Nanobody substitutions against bacterial NusG

The target is the transcription termination/antitermination protein NusG: MAHRWYIVHTYSGFEEKVKKALEERIKQFGKEEFFSEILVPTEKVIEIVKGEKRTTSRRFYPGYILVKMELNDETWHLVRNTPKVTGFVGGQKPIPLPEEEAQKIIDRVREGAVKPRPKYQFEPGDRVRVIEGPFANFHGVVDEVKPEKGKVRVLVSIFGRETPVELEFSHITKI

The starting nanobody, numbered sequentially along its chain: DVQLVESGGGLVQPGGSLRLSCAASESILSEQIWAWYRQGPGEQRELVAVIMDEGIAFYADSVKGRFTISRDNAKNMVYLLMSNLRPEDTAVYYCNRLALSPWGQGTQVTVSS

Modelled complex:
């Protein structure tokens, strides 16, 4: 039987713990032949923290892991009963992720380790510099973050006054 | 508590098209995975389509090539464009995040001559 990729939902923040627990349970129940790989979808991002370049890992699908496996009643229950697993995407009839689409996710994980994508995480109080738009090269302090809109309100210092300006994440950088 | 409102269903002839919509009461974040399910008469609810971010979408074999799932995170909307509809597509259609939310009322799709 061919192994295929399936998406498994976990409690957010427990993806790595679930991976380890599932690996242990696979060994405990002697089912190694039915499982190929367990992938936590993370990417490496480069951040500048206090002027120092650091590489951090970010989960780009929090609460999900990918499992390459042969699906049958036994393996389904083995995965489902792993602590902090809520279930397969699709419940009792999971849809396998097509190999081409799975490869896109795998590539993102691998490429992130080599050429990480920027992750836009800003908090109130962060000092930032504007890098695009009419306020380019001005400095400011993050006042509010609107992640649902991909925007941040920055108090930009203009002519000695703090002016609230709404900017896209891609138009600012931390300093 | 996420509330889901499905709409866009109706009566359509075989070969016709419909676009289903799903409105969520909370912001749809790019990292969330959404799905459409359907439940035919006397059948169990089954997964039909899944959408992740950046154009990753996949489908049950029975609807491949005919259905397209999409999302608009800014509007908190998930859509299912159904084309070349067949009588066997008759069902109540539901959206959800891997059944993590309470189910909505669903929207009835009836394909009949």
């Amino acid at each position: 039987m061919a192994h295929r990729w399936y998406i498994v939902h976990t409690y957010s923040g427990f993806e790595e713990k679930v991976k380890k627990a599932l690996e242990e349970r696979i060994k405990q129940f002697g089912k190694e032949e039915f499982f190929s790989e367990i992938l936590v979808p993370t990417e490496k991002v480069i951040e500048i923290v206090k002027g120092e370049k650091r590489t951090t890992s970010r989960r780009f699908y929090p609460g999900y892991i990918l499992v390459k496996m042969e699906l049958n009643d036994e393996t389904w229950h083995l995965v489902r009963n792993t602590p902090k697993v809520t279930g397969f995407v699709g419940g009792q009839k999971p849809i396998p992720l097509p190999e081409e689409e799975a490869q896109k996710i795998i590539d993102r994980v691998r490429e992130g380790a080599v050429k990480p994508r920027p992750k836009y995480q800003f908090e109130p109080g962060d000092r930032v510099r504007v890098i695009e738009g009419p306020f380019a090269n001005f400095h400011g302090v993050v006042d509010e973050v609107k992640p649902e809109k991909g925007k941040v309100r920055v108090l930009v210092s203009i002519f000695g006054r703090e002016t609230p300006v709404e900017l896209e994440f891609s138009h600012i950088t931390k300093i | 508590d996420v509330q889901l409102v499905e709409s866009g269903g109706g009566l359509v002839q075989p070969g016709g098209s419909l676009r289903l919509s799903c409105a969520a009461s909370e912001s749809i974040l790019s990292e969330q995975i959404w799905a459409w399910y359907r439940q035919g008469p006397g059948e169990q609810r089954e997964l039909v389509a899944v959408i992740m971010d950046e154009g990753i979408a996949f489908y049950a074999d029975s609807v491949k090539g005919r259905f397209t799932i999409s999302r608009d995170n800014a509007k908190n909307m998930v859509y299912l464009l159904m084309s070349n509809l067949r009588p066997e597509d008759t069902a109540v259609y539901y959206c959800n995040r891997l059944a993590l939310s309470p189910w909505g009322q669903g929207t009835q799709v009836t394909v009949s001559s």

The structures and binding effects described here, however plausible, are computed predictions rather than measurements.

1. Is p.Asp53Ile, which replaces a CDR2 residue resting against the target's Tyr61, predicted to worsen binding? Yes, greatly. The mutant has no reliable pose, and the loop may need aspartate's short, polar side chain. The starting design stays the reference, the best so far, on which each mutant is built until one surpasses it.

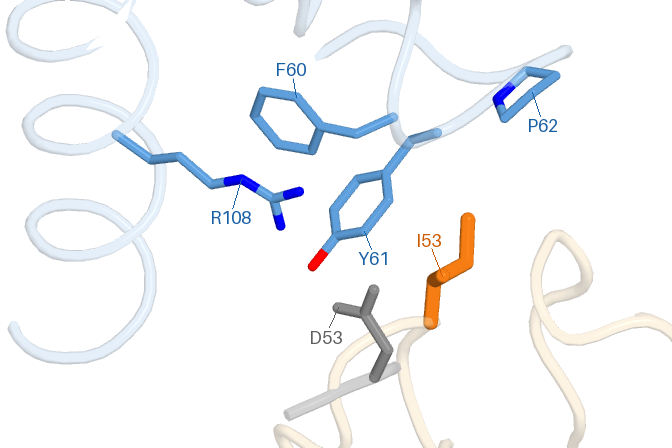
The p.Asp53Ile site near target Tyr61 and Arg108, with the old side chain gray, the new one orange and target residues blue. Only one of the repeated predictions is pictured each time, with dashes for its possible hydrogen bonds; the discussion ignores those that don't recur across predictions.

2. Is p.Glu31Ser/p.Met52Arg a predicted gain or loss, given that CDR1's Glu31 meets target Pro62 and CDR2's Met52 nestles among target Ile7, Tyr61 and Ile105? Seemingly a large loss, with no dependable placement. Burying arginine's charge in that greasy patch is a likely cost, though the two effects cannot be separated.

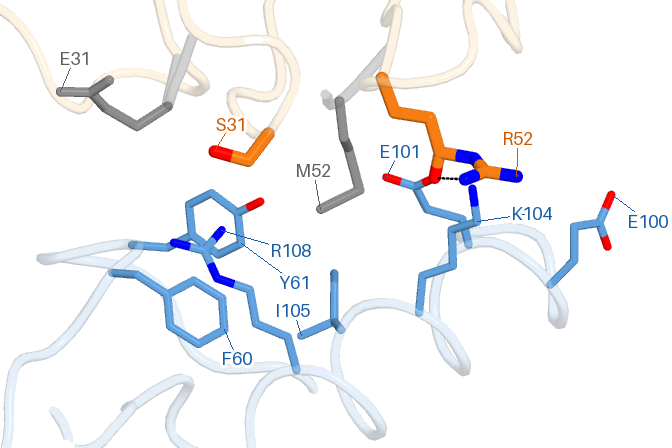
The p.Glu31Ser/p.Met52Arg sites with target Phe60, Tyr61, Glu101 and Ile105.

3. What does p.Val50Leu/p.Asp53Glu do to the modelled complex, where CDR2's Val50 grazes target Val89 and Asp53 leans on target Tyr61? It weakens it sharply, leaving the pose uncertain. Both side chains grow by one carbon, so crowding is plausible, and keeping the negative charge at 53 is not enough for this pair.

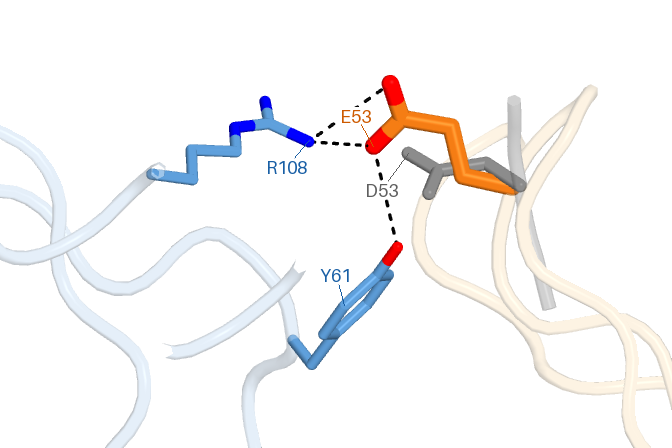
The p.Asp53Glu site beside target Tyr61 and Arg108.

4. Should we expect improvement from p.Ser27Thr/p.Ile56Gln, when CDR1's Ser27 has no stable contact and CDR2's Ile56 lies along the target helix at Glu101, Lys104 and Ile105? No, expect a decline, and no convincing pose. Isoleucine probably suits Ile105 and the carbon stems of its charged neighbors better than polar glutamine does.

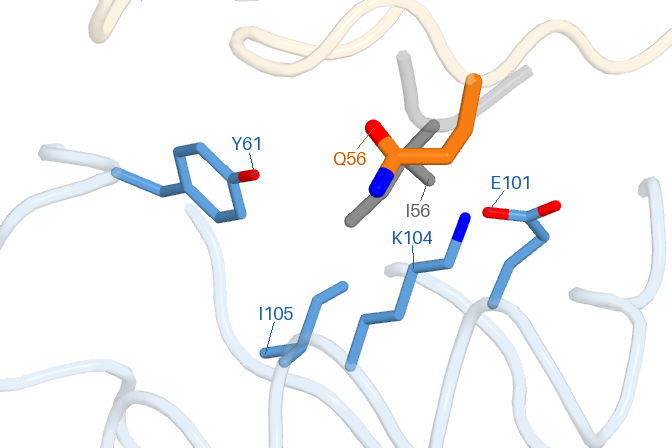
The p.Ile56Gln site with target Glu101, Lys104 and Ile105.

5. True or false: p.Met52Thr/p.Ile56Ala, altering two binder residues that share target Ile105 and also reach Ile7, Tyr61, Glu101 and Lys104, changes predicted binding very little? False; it deteriorates severely, and the placement is unresolved. Shrinking both side chains presumably strips away much of CDR2's hydrophobic contact.

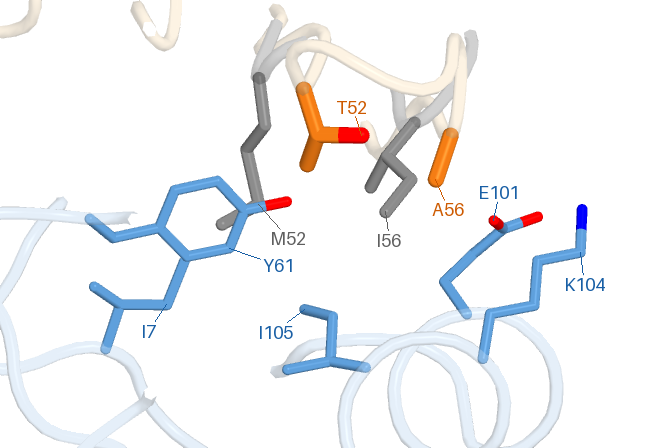
The p.Met52Thr/p.Ile56Ala sites with target Ile7, Tyr61 and Ile105.

6. Does p.Ser27Leu/p.Ala57Ser compromise predicted binding, with Ser27 lacking a regular partner and CDR2's Ala57 just brushing target Glu101? It doesn't; it strengthens it, and this mutant becomes the reference. The pose moves, but Leu27 still finds no lasting contact and Ser57 only brushes Glu101, so the contacts do not explain the gain.

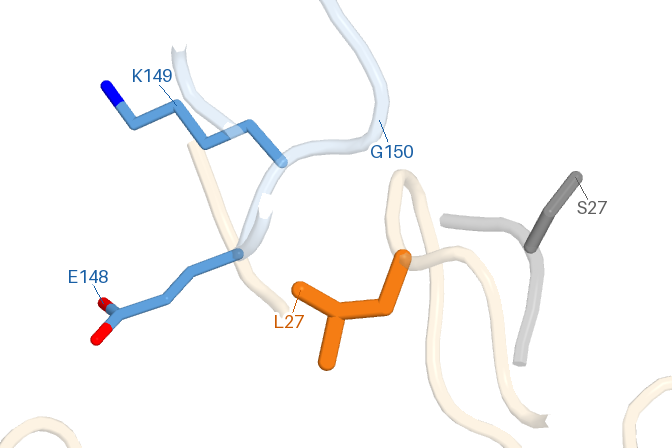
The p.Ser27Leu site with target Glu148, Lys149 and Gly150.

7. Is p.Leu27Ala/p.Ile33Arg predicted to bind worse, given that Leu27 holds no steady contact and CDR1's Ile33 presses on target Tyr64? Yes, much worse, with no trustworthy pose. A long, charged arginine may fit poorly where a compact hydrophobe meets the ring, although losing Leu27 could also matter.

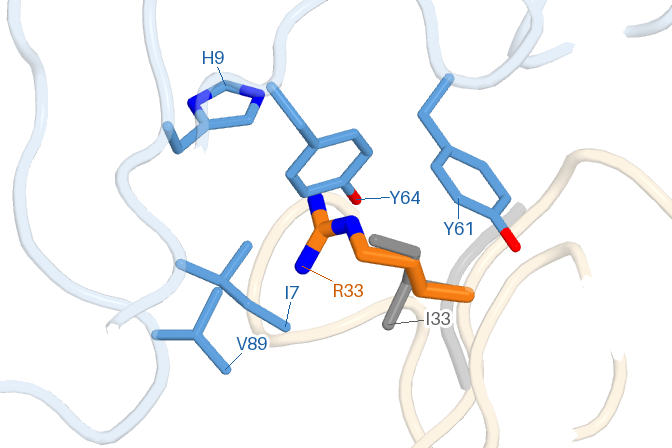
The p.Ile33Arg site with target His9, Tyr61 and Tyr64.

8. Is p.Glu31Ala/p.Asp53Tyr a computed gain or loss, when Glu31 now skims target Phe60 and Pro62 and Asp53 sits against target Tyr61? Seemingly a heavy loss, and the binder cannot be placed reliably. Alongside the isoleucine and glutamate results, this suggests that position 53 resists anything larger than aspartate.

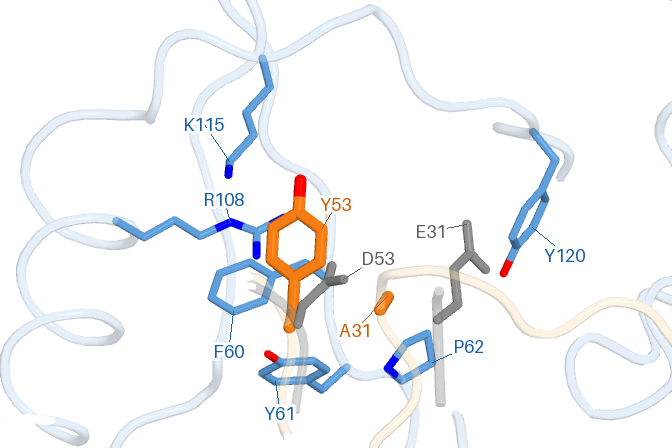
The p.Glu31Ala/p.Asp53Tyr sites with target Phe60, Tyr61, Pro62 and Arg108.

9. What does p.Ser57Thr/p.Phe58Trp do to predicted binding, where Ser57 lightly meets target Glu101 and CDR2's Phe58 covers target Ile7, Ile95, Pro96, Leu97 and Pro98? It weakens it greatly, and no clear pose emerges. Tryptophan may be too bulky for this surface, and threonine's branch may disturb the adjoining backbone.

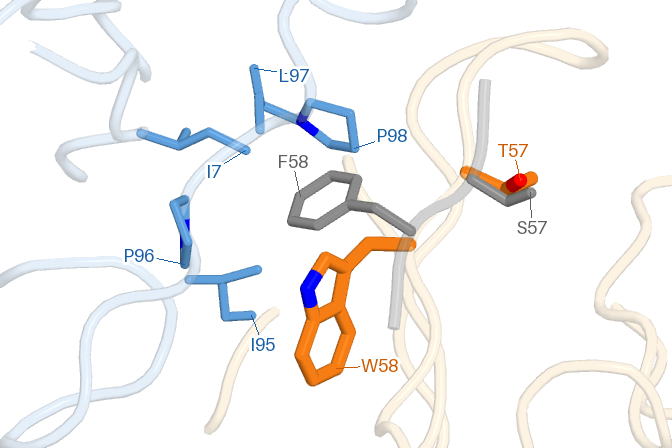
The p.Ser57Thr/p.Phe58Trp sites with target Ile7 and Ile95 through Pro98.

10. Should we expect improvement from p.Ile28Pro/p.Ile56Phe, with CDR1's Ile28 making no consistent contact and Ile56 set against target Glu101, Lys104 and Ile105? No, expect a steep decline, with the pose in doubt. Phenylalanine is hydrophobic but may be the wrong shape for the helix, while proline could distort CDR1.

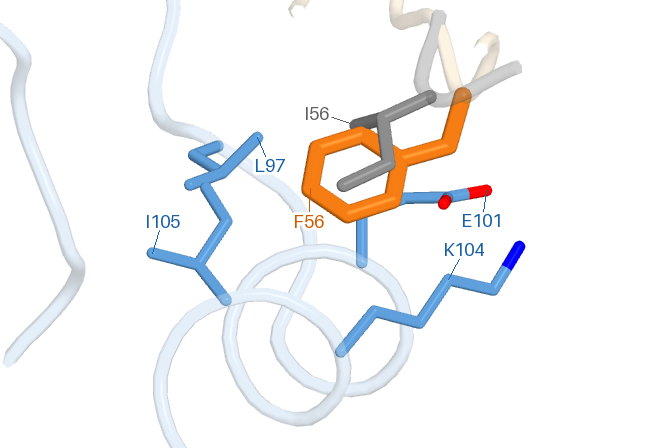
The p.Ile56Phe site with target Leu97, Glu101, Lys104 and Ile105.

11. True or false: p.Glu31Lys/p.Leu100Met, replacing a residue at the fringe of target Phe60 and Pro62 and a CDR3 residue against target His9, hardly changes modelled binding? False; it deteriorates. In an altered pose, Lys31 settles onto Pro62, while Met100 only grazes His9 and Tyr64. Looser CDR3 packing may outweigh the closer CDR1 contact.

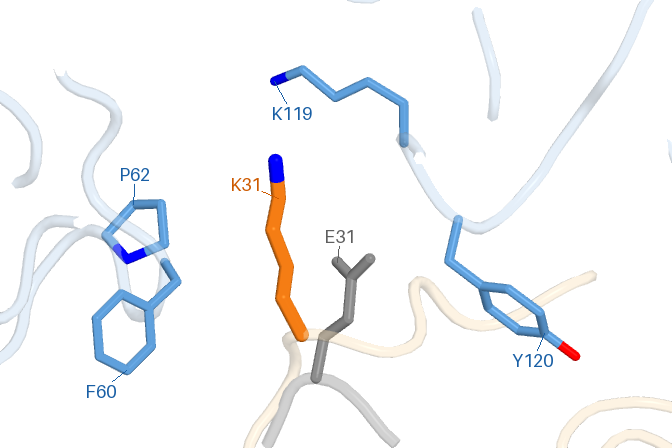
The p.Glu31Lys site with target Phe60, Pro62, Lys119 and Tyr120.

12. Does p.Ala99His, at a CDR3 position with no persistent target contact, compromise predicted binding? It doesn't; it strengthens it, and His99 joins the reference. The binder repositions, yet the histidine has no stable partner in this model. As the sole substitution it earns the credit, but the contacts leave the reason open.

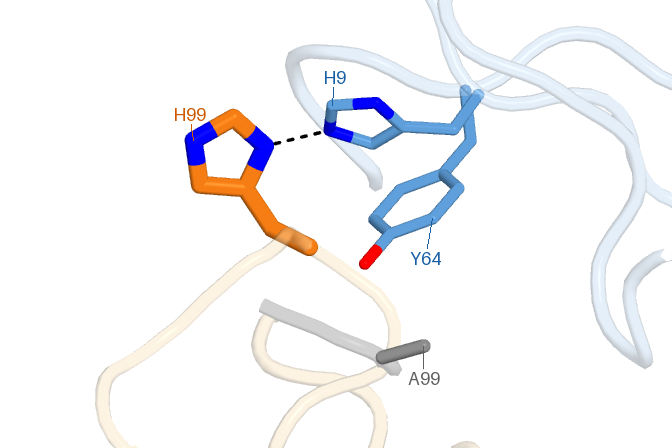
The p.Ala99His site near target His9 and Tyr64.

13. Is p.Glu31Gly/p.Phe58Ala predicted to bind worse, when Glu31 skirts target Phe60, Tyr61 and Pro62, and Phe58 spans target Ile7 and Ile95 through Pro98? No, far better, and it becomes the reference. Gly31 keeps the same faint contacts, while Ala58 retains only Leu97. As the pose shifts, binder Asp53 trades its earlier hydrogen bond to target Tyr61 for a backbone one, and the backbone of binder Ser57 bonds to target Glu101. Removing the ring may let CDR2 seat more closely, though glycine's flexibility could contribute too.

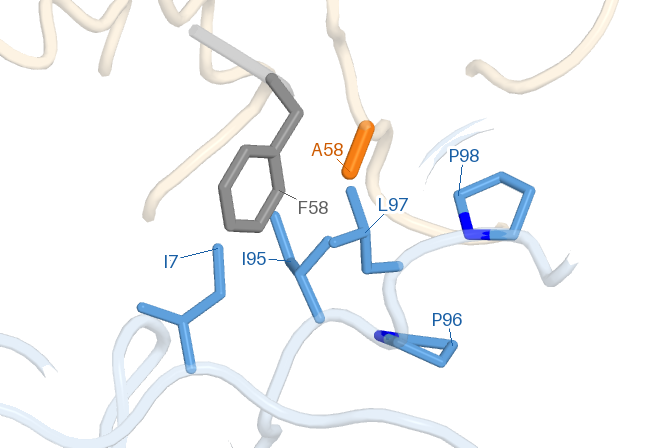
The p.Phe58Ala site with target Ile7 and Ile95 through Pro98.

14. Is p.Gly55Leu/p.Ala58Ser a predicted gain or loss, given that CDR2's Gly55 just reaches target Glu101 and Ala58 rests on target Leu97? Seemingly a large loss. Leu55 makes a backbone hydrogen bond to target Lys104, Ser58 keeps Leu97 and bonds to the target's Pro96 backbone, and binder Ser30 bonds to the target's Asp143 backbone. But the pose moves, and binder Asp53 gives up its packing and backbone bond with target Tyr61 for a different hydrogen bond. The additions apparently cannot repay that unseating, perhaps caused by losing glycine from the turn.

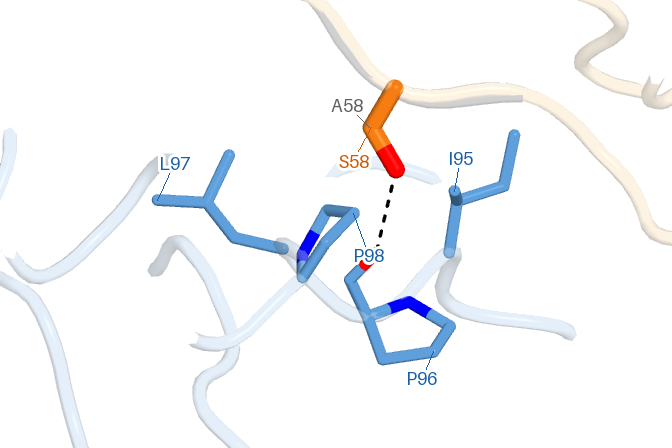
The p.Ala58Ser site with target Pro96 and Leu97.

15. What does p.Gly31Met/p.Ser57Pro do to the computed complex, where Gly31 borders target Phe60 through Pro62 and Ser57's backbone bonds to target Glu101? It weakens it drastically, leaving no credible pose. Proline has no backbone NH to donate, which probably removes that bond, and methionine may crowd CDR1.

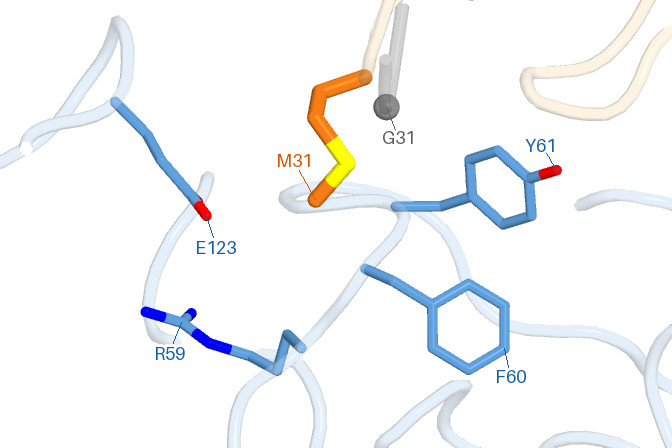
The p.Gly31Met site with target Arg59, Phe60 and Tyr61.

16. Should we expect improvement from p.Ile56Thr/p.Leu98Phe, with Ile56 against target Glu101, Lys104 and Ile105, and CDR3's Leu98 against target Tyr64 and Val89? No, expect a large decline. Thr56 keeps only Glu101, and Phe98 exchanges Val89 for target His9. Binder Ser57 and His99 lose their hydrogen bonds to Glu101 and His9, and the salt bridge with target Arg108 passes from binder Asp53 to Glu54. Reduced hydrophobic contact at both sites seems to loosen the neighboring bonds.

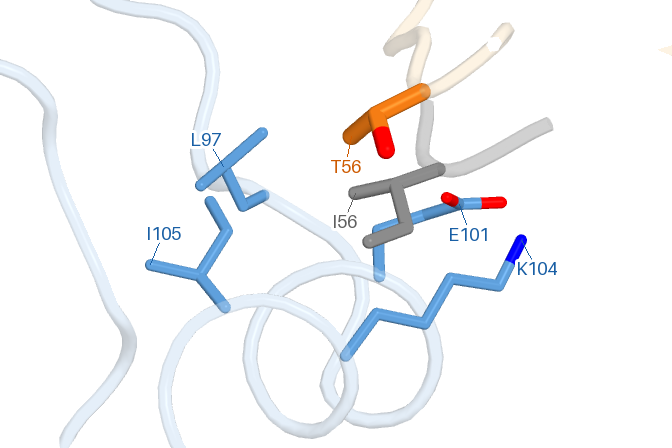
The p.Ile56Thr site with target Glu101, Lys104 and Ile105.

17. True or false: p.Ser57Thr/p.His99Glu changes predicted binding very little, when Ser57's backbone bonds to target Glu101 and His99 now both packs against and hydrogen-bonds to target His9? False; it deteriorates sharply. Thr57 preserves the backbone bond, whereas Glu99 has no lasting contact. The lost histidine pairing is the likelier cause, though threonine is not cleared.

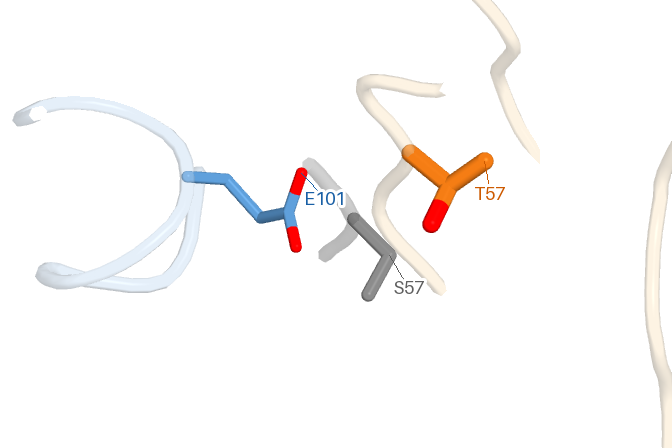
The p.Ser57Thr site beside target Glu101.

The best design overall is mutant 13, carrying p.Ser27Leu/p.Glu31Gly/p.Ala57Ser/p.Phe58Ala/p.Ala99His, with a confidently modelled interface and far better predicted binding than the start: DVQLVESGGGLVQPGGSLRLSCAASELILSGQIWAWYRQGPGEQRELVAVIMDEGISAYADSVKGRFTISRDNAKNMVYLLMSNLRPEDTAVYYCNRLHLSPWGQGTQVTVSS

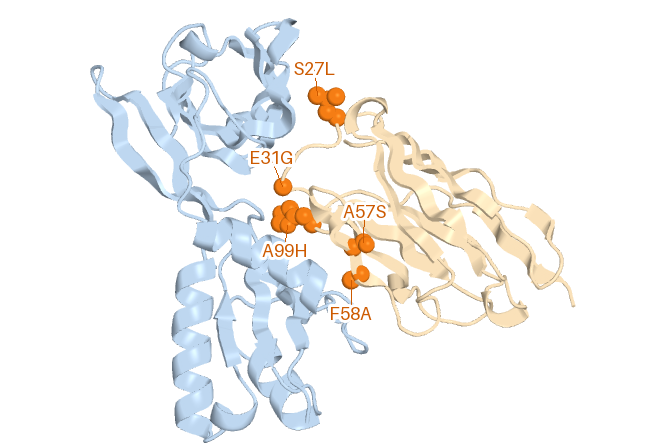
The final complex, with the target pale blue, the binder pale orange and side chains that differ from the start as orange spheres.

What does NusG want from a binder? The predictions favor a snug CDR2: hydrophobic Met52 against target Ile7, Tyr61 and Ile105, branched Ile56 along the helix at Glu101, Lys104 and Ile105, and short, acidic Asp53 engaging Tyr61 and Arg108. They also favor a backbone at binder position 57 free to bond with target Glu101, and a small, nonpolar residue at 58 against target Leu97. Around this core, binder Ile33 meets target Tyr61 and Tyr64, Leu98 meets Tyr64 and Val89, and the untested framework residue Leu47 covers Val89, Gly90 and Ile95. Binder position 99 is best served by histidine, facing target His9.

The predictions disfavor arginine at binder positions 33 and 52, larger residues at 53, polar, smaller or aromatic replacements at 56, threonine or proline at 57, and losing Gly55. Most of these were tried in pairs, so individual blame remains an inference. Above all, the models suggest that the seating of CDR2 matters more than adding bulk or extra hydrogen bonds.